A minibinder against a Streptomyces STAS domain

The target is a STAS domain-containing protein from Streptomyces. Its site is a largely helical surface, formed by two stretches of the chain, where hydrophobic side chains lie among polar and charged ones. The binder is an 83-residue miniprotein that faces this surface mainly with its first two helices.

Target sequence: MSSVSGSDDRPSDPTRSHAAGLPYLSQHEQEGAWVVAVHGAFDSNSTPSLSAALEAGAASFSKVVVDAAGLTIADSTVLNVLLTFNRTAAARLYVARPAPPLRRVLELTGADTVLDIRPTVEDALAP

Starting binder sequence: MRRRFDIYDLPFDDPDAALLARILNDLIDNDSGDEDFLEAMVENIRRKFPEYIDNFLEVVAERPDSEVARYLYRLFRRAVAER

The two are predicted to dock like this:
């Protein structure tokens, strides 16, 4: 498998590591919080991985931040995962950097009155 | 058998209202959404899209086999009565 010839300058685009806009997420600890960065269009096939990442963070951290800058489509399945986690988990949830399409969906549904929305990851991490 | 509701069957000529109808239909299809969120959504619709309340009521009334839809139906019926 010749994967490295010309792909060594990989990701100048953090929202897409290869073609097709396939959804993916990354997760890491930052400043005592669990940060889950989401990329692409999540649907019912991919939201279980988001739910699992959030629950994994809640197991060890009191703050979980979803970095939503790369989320290009937000439908009811993503909203439901965020809202369910926000209601049931012991950890506090912040949604950081929603792009304009997601911000509009949050406003239209009223989810912005339930979820803690922050303009930056740094703001979500602040005490 | 559950009938998938096509938003083009109803007159949502505002693109934001049409998106909301699709989101409601998806919540019903998946039997998902907690009551606090559903209440917030209907209240938001009542405040920002009052001219479409009858259309939203029709969307949820087409799905009497769903607990989410039956709950939304009660909420929208109240919103119609309060306008």
């Amino acid at each position: 498998m010749s994967s490295v010839s010309g792909s060594d300058d990989r990701p100048s685009d953090p929202t897409r590591s290869h073609a097709a806009g396939l959804p993916y997420l990354s997760q890491h600890e930052q400043e005592g919080a669990w940060v889950v960065a989401v990329h692409g269009a999540f649907d019912s096939n991919s939201t279980p991985s988001l739910s699992a990442a959030l629950e994994a963070g809640a197991a060890s951290f009191s703050k979980v931040v979803v970095d939503a800058a790369g989320l290009t489509i937000a439908d009811s399945t993503v909203l439901n995962v965020l809202l369910t986690f926000n209601r049931t988990a012991a950890a506090r949830l912040y949604v950081a950097r929603p792009a304009p399409p997601l911000r509009r969906v949050l406003e239209l549904t009223g989810a912005d009155t339930v979820l803690d929305i922050r303009p930056t990851v740094e703001d979500a991490l602040a005490p | 058998m559950r009938r998938r509701f096509d938003i083009y069957d109803l007159p949502f000529d505002d693109p934001d209202a049409a998106l909301l109808a699709r989101i409601l239909n998806d919540l019903i299809d998946n039997d998902s959404g907690d009551e606090d969120f559903l209440e917030a959504m209907v209240e938001n619709i009542r405040r920002k899209f009052p001219e479409y309340i009858d259309n939203f009521l029709e969307v949820v009334a087409e799905r009497p086999d769903s607990e989410v839809a039956r709950y939304l139906y009660r909420l929208f019926r109240r919103a119609v009565a309060e306008r």

All the structures and binding changes described here are computed predictions, not measurements. Each round makes one mutation in the baseline, the best design up to that point, and compares the variant with it.

The first round makes N44L in the binder's second helix. Asn44 hydrogen-bonds to the backbone of target Glu107 and Leu108 and rests against Thr109 and Gly110. Predicted affinity after N44L is sharply reduced, and the baseline stands. The variant has no reliable bound arrangement from which to read contacts. Leucine is about the size of asparagine, but its side chain cannot form hydrogen bonds, so it probably leaves the target's backbone groups covered and without a partner.

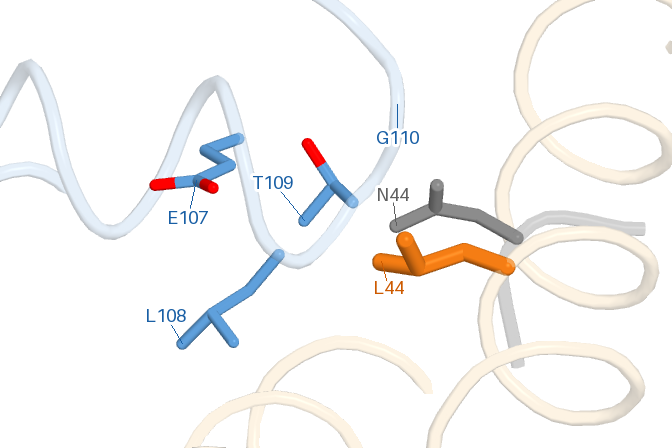
N44L laid onto the baseline's pose near target Glu107, Leu108, Thr109 and Gly110, with the old side chain gray, the new one orange and target residues blue. Dashes in these pictures mark polar contacts in a single prediction; the discussion ignores those that don't recur across predictions.

Next comes L19Y in the first helix, where Leu19 only grazes target Val105 and Leu108. The thing to know about L19Y is that it leaves the predicted interaction about as it was. Tyrosine does settle against both residues, but added contact at what seems to be the rim of the interface earns nothing, and leucine stays.

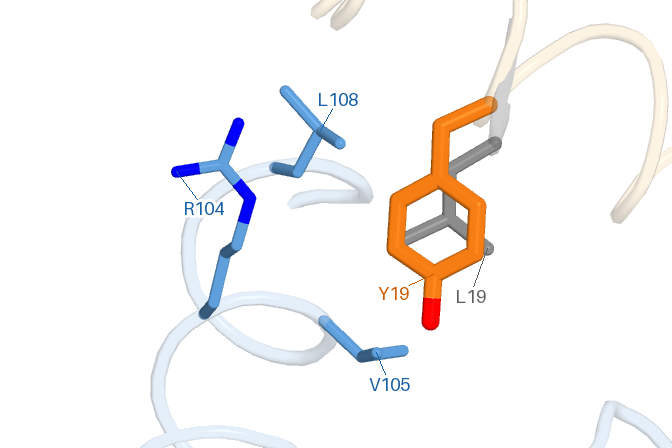
L19Y beside target Arg104, Val105 and Leu108.

N44G removes the side chain of binder Asn44, which bonds to the backbone of target Glu107 and Leu108. Modelled against the target, this variant shows a loss in affinity and is set aside. Gly44 makes no lasting contact. The missing hydrogen bonds are a likely cause, and glycine's flexibility may also weaken the helix.

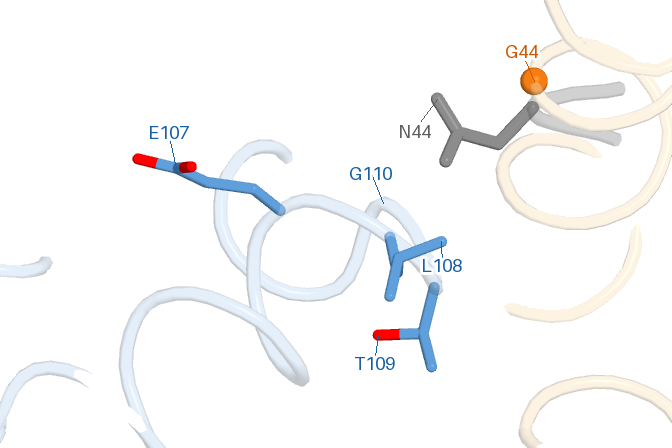
N44G beside target Glu107, Leu108, Thr109 and Gly110.

P11F changes a binder loop residue that has no persistent contact with the target. Taken on its own, P11F appears neutral for predicted binding, so it is not kept. The phenylalanine also stays clear of the target. Elsewhere, binder Ser32 gains a hydrogen bond to target Asn80, with no evident benefit.

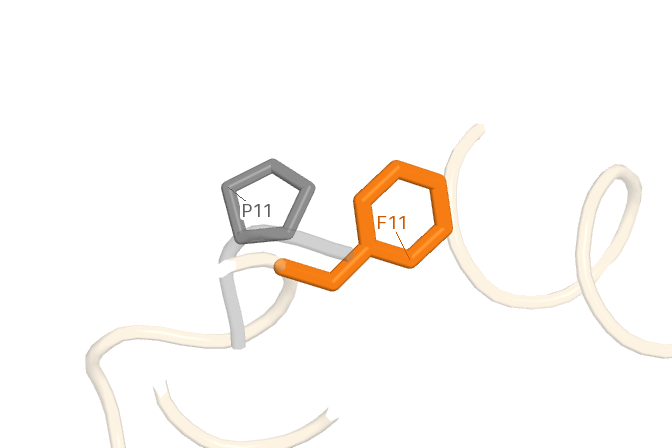
P11F, with the old binder laid onto the new pose and no target residue near enough to draw.

In the first helix, I23H replaces an isoleucine that lies against target Thr109. For I23H, the computed binding verdict is unfavorable, and Ile23 remains. Histidine touches target Ser76 and Val105 instead of Thr109, while binder Leu19 moves against Leu108. A flat, polar ring probably fills this space less well than a branched hydrocarbon.

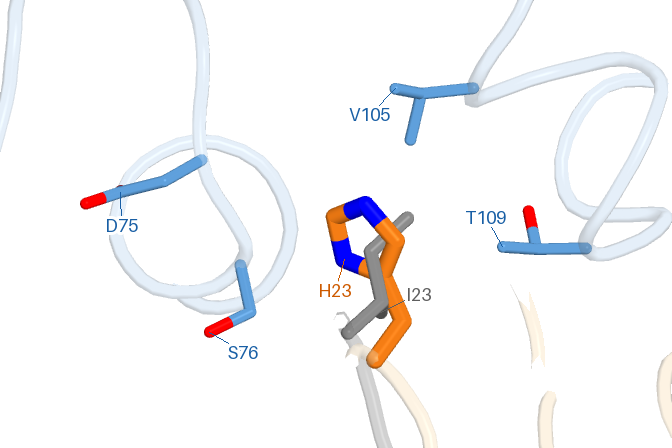
I23H among target Asp75, Ser76, Val105 and Thr109.

One turn back along that helix, L20D alters a leucine that sits on target Leu108 and Thr109. Expected affinity after L20D is reduced, and the mutation is dropped. Aspartate still touches Leu108, as binder Leu19 now does, but no longer reaches Thr109. Placing a carboxylate against a hydrophobic surface strips away its water and offers little in return, which likely accounts for the loss.

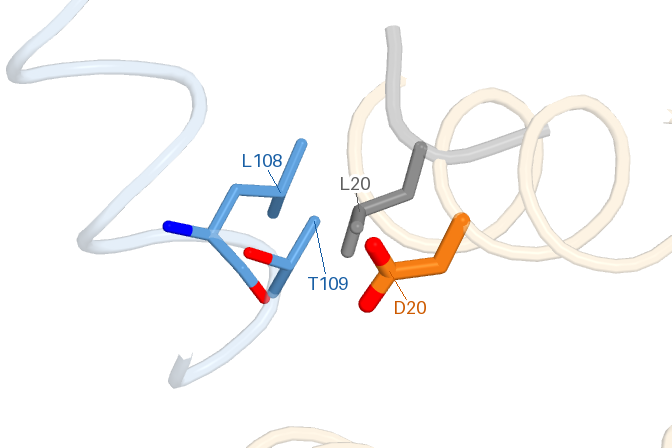
L20D beside target Leu108 and Thr109.

I23Y returns to binder Ile23 and its contact with target Thr109. The mutation weakens the modelled interaction, so the baseline holds. Tyrosine keeps Thr109 and spreads over Asp75, Ser76, Leu79 and Val105 as well, which shows that wider contact need not mean a better fit. Together with the histidine result, this suggests that the position suits a compact aliphatic group better than a ring bearing polar atoms.

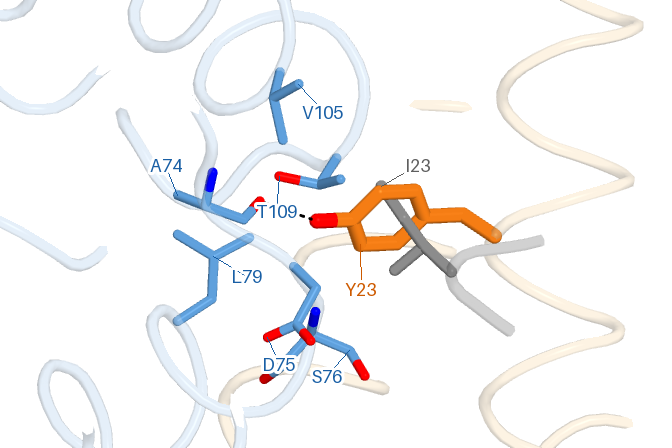
I23Y among target Ala74, Asp75, Ser76, Leu79, Val105 and Thr109.

The next round makes M41Q in the second helix, where Met41 leans on target Thr109. The variant shows a predicted loss in affinity and is not carried forward. Glutamine stays against Thr109 and hydrogen-bonds to its backbone, and binder Leu19 gains contact with Leu108, but binder Asn44 loses its bond to the Glu107 backbone. The new bond may not repay the cost of burying an amide in place of a nonpolar side chain and disturbing a neighbor.

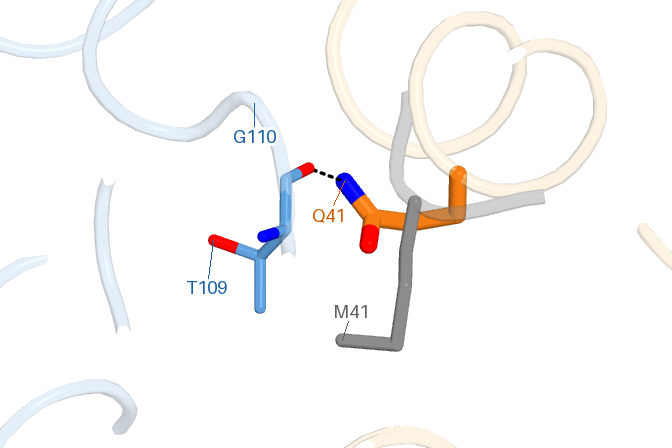
M41Q beside target Thr109 and Gly110.

F37V shrinks a second-helix side chain that rests on target Leu83, Thr109 and Ala111. By itself, F37V appears to disfavor binding in the model, and Phe37 is retained. Valine keeps Leu83 and picks up Val114 but gives up Thr109 and Ala111; binder Leu19 again moves against Leu108. The ring apparently spans the two stretches of the site in a way that the shorter side chain cannot match.

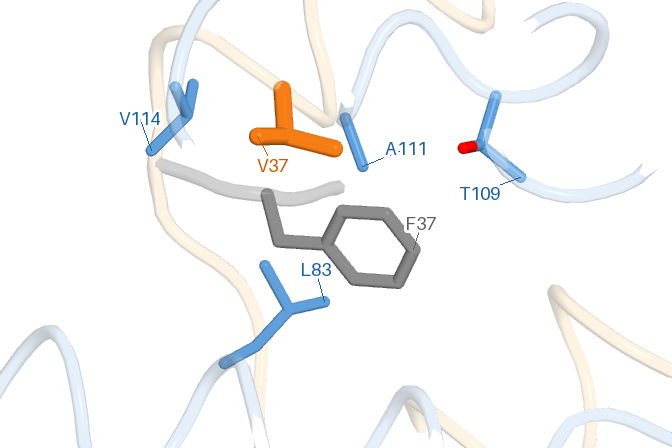
F37V among target Leu83, Thr109, Ala111 and Val114.

L20H puts an imidazole where binder Leu20 meets target Leu108 and Thr109. Here the predicted verdict is strongly unfavorable, and the baseline is unchanged. No dependable complex emerges, so the reason must be inferred. Like aspartate, histidine brings polar atoms to a hydrophobic contact, and its rigid ring may also be hard to accommodate.

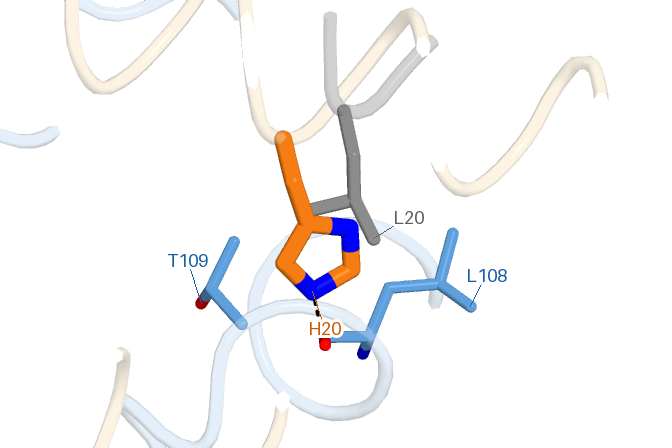
L20H beside target Leu108 and Thr109.

N44S shortens binder Asn44, which bonds to the backbone of target Glu107 and Leu108 and touches Thr109 and Gly110. Predicted affinity after N44S is improved, and this variant becomes the baseline. Serine hydrogen-bonds to the Leu108 backbone without pressing on Thr109 or Gly110, and binder Phe37 gains contact with target Leu79. A small hydroxyl may let the helix seat more comfortably while still supplying the hydrogen bond that leucine and glycine cannot.

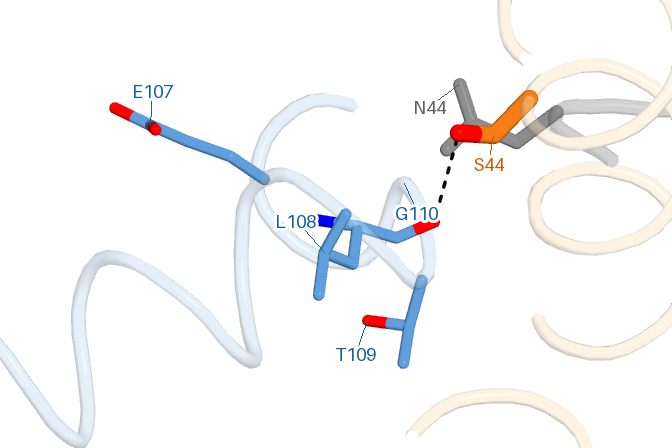
N44S beside target Glu107, Leu108, Thr109 and Gly110.

D16N removes a charge from the first helix, where Asp16 forms a salt bridge with target Arg104 and touches Leu108. The mutation leaves the computed interaction essentially alone, and aspartate stays. Asparagine hydrogen-bonds to Arg104 and keeps the Leu108 contact. A neutral polar partner seems to serve this arginine about as well as a charged one, perhaps because water screens the pair.

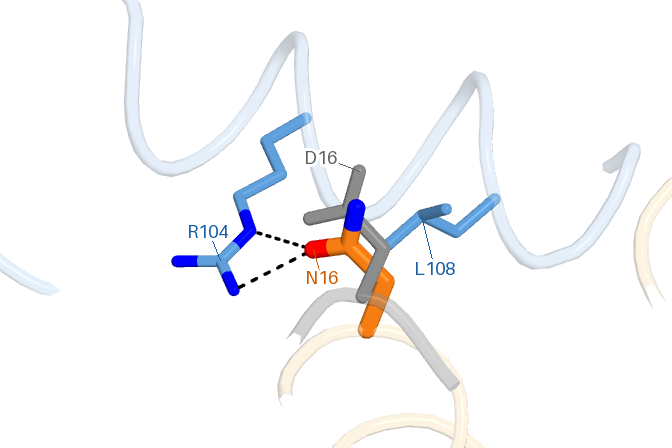
D16N beside target Arg104 and Leu108.

Farther along the first helix, N30L replaces an asparagine that just brushes target Ser76. Modelled against the target, the variant shows a gain in affinity, and N30L joins N44S in the baseline. Leucine lies against target Asn80, although binder Phe37 loses Leu79 and a backbone-to-backbone hydrogen bond between binder Met41 and target Thr109 lapses. The gain plausibly comes from turning a marginal contact into close packing, helped by leucine's preference for helices.

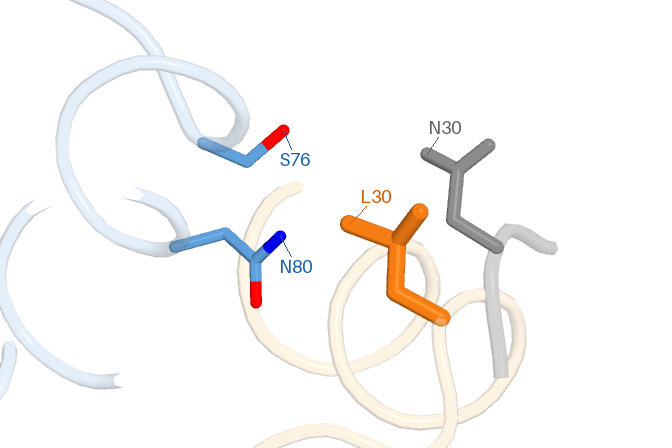
N30L beside target Ser76 and Asn80.

L20R places a long, positively charged side chain where binder Leu20 covers target Leu108 and Thr109. Taken alone, L20R is predicted to disfavor binding severely, and it is discarded. The variant has no trustworthy docked structure. With acidic, basic and polar aromatic replacements all faring worse than leucine, the simplest reading is that this spot needs a nonpolar side chain.

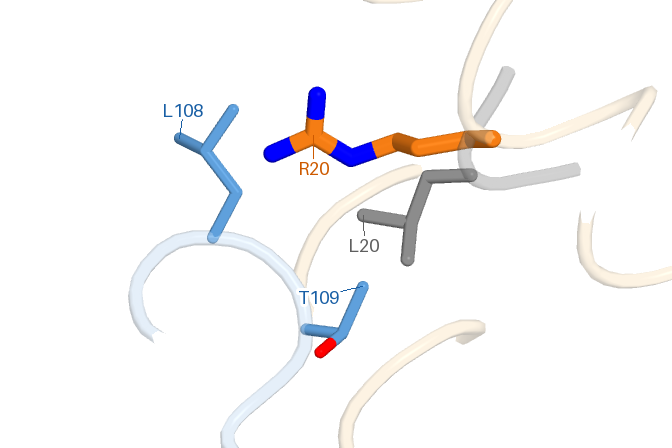
L20R beside target Leu108 and Thr109.

S44F changes binder Ser44, which in the current baseline hydrogen-bonds to the backbone of target Glu107 and Leu108. The computed verdict on S44F is strongly unfavorable, so serine remains. The binder cannot be placed on the target with any certainty. Phenylalanine, like leucine, offers hydrophobic bulk and no side-chain hydrogen bond where the target appears to present backbone and little room.

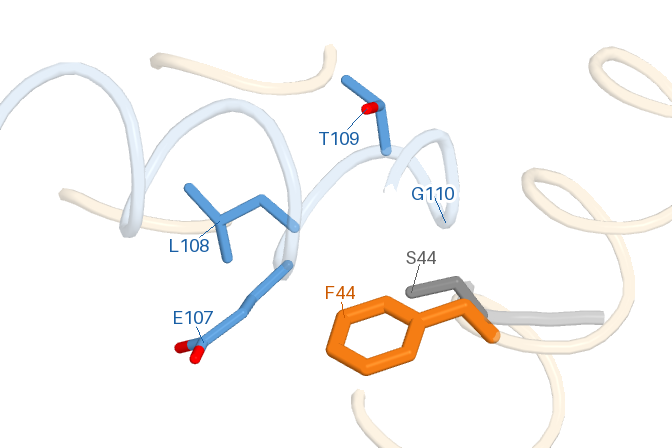
S44F laid onto the baseline's pose near target Glu107, Leu108, Thr109 and Gly110.

L27F enlarges a first-helix residue that touched target Ser76 in the starting design but has no consistent contact in the baseline. Expected affinity after L27F is improved, and the mutation is adopted alongside N44S and N30L. The ring reaches target Ser76, Leu79 and Asn80. In the second helix, Asp36 now meets target Val114, Phe37 regains Leu79 and Ala40 meets Gly110, while binder Ile23 loses a contact with Val105 and Ser32 a hydrogen bond to Asn80. Phenylalanine probably fills a gap that leucine leaves open, letting the neighboring helix settle too.

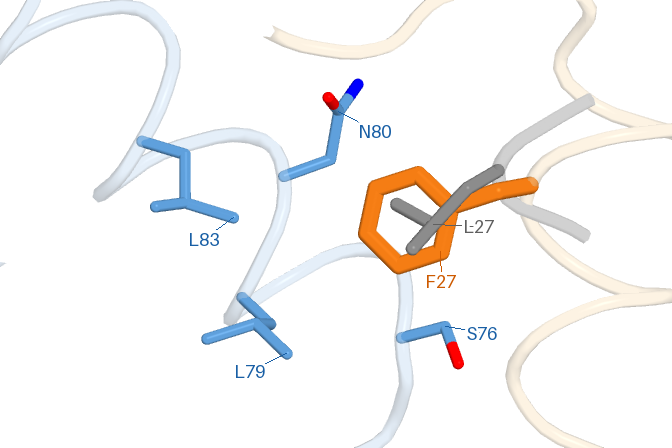
L27F among target Ser76, Leu79, Asn80 and Leu83.

R2K exchanges basic residues near the binder's amino terminus, where Arg2 has no regular contact with the target. R2K makes no real difference to the predicted interaction and is not retained. Lysine likewise stays off the target, so a neutral result is unsurprising.

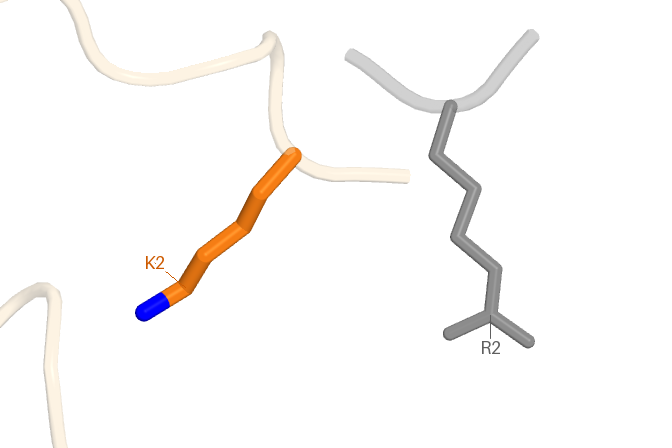
R2K, with the old binder laid onto the new pose and no target residue within drawing range.

K48R alters a second-helix lysine that hydrogen-bonds to the backbone of target Glu107. This variant shows no appreciable change in modelled affinity, and lysine stays. Arginine preserves the bond and adds contact with target Leu108, while binder Phe49 loses its own contact there. The two changes may simply offset each other.

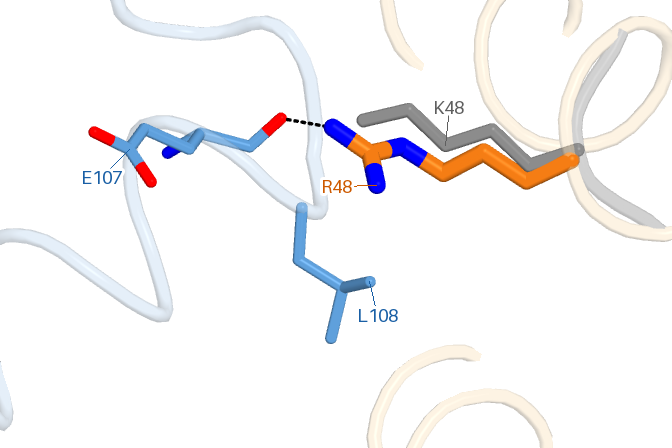
K48R beside target Glu107 and Leu108.

The best design overall carries L27F, N30L and N44S. It is predicted to bind far better than the starting design, and its interface is modelled with confidence.

Final binder sequence: MRRRFDIYDLPFDDPDAALLARILNDFIDLDSGDEDFLEAMVESIRRKFPEYIDNFLEVVAERPDSEVARYLYRLFRRAVAER

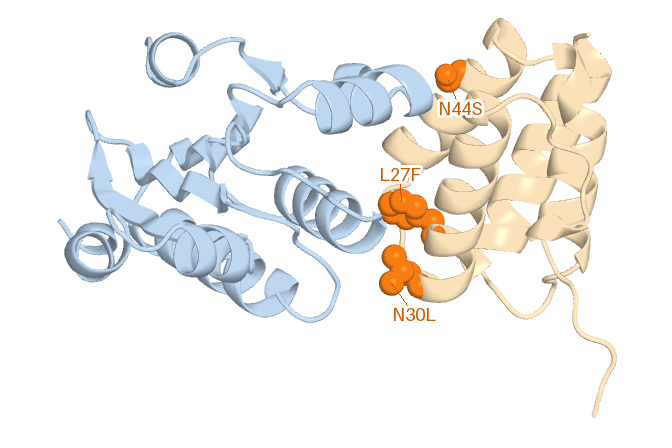
The final complex, with the target pale blue, the binder pale orange and the side chains changed by L27F, N30L and N44S as orange spheres.

The predictions favor a binder that covers target Leu108 and Thr109 with nonpolar side chains of suitable shape. Leu20 lies on both, Ile23 and Met41 meet Thr109, and Phe37 reaches from Thr109 and Ala111 across to Leu79 and Leu83. On the other stretch of the site, they favor an aromatic ring at binder position 27, against Ser76, Leu79 and Asn80, and a leucine at position 30, against Thr77 and Asn80.

The target backbone at Glu107 and Leu108 calls for a small hydrogen-bonding residue at binder position 44, with serine preferred to asparagine, and accepts lysine or arginine at position 48. Target Arg104 takes either aspartate or asparagine at position 16. Binder Asp34 forms a salt bridge with target Arg87 in both the starting and final designs, though its worth is untested.

The changes predicted to cost binding are polar or charged side chains at binder position 20, histidine or tyrosine at 23, a smaller residue such as valine at 37, glutamine at 41, and either hydrophobic bulk or glycine at 44. Added contact at position 19 and mutations away from the interface, at positions 2 and 11, bring no predicted gain.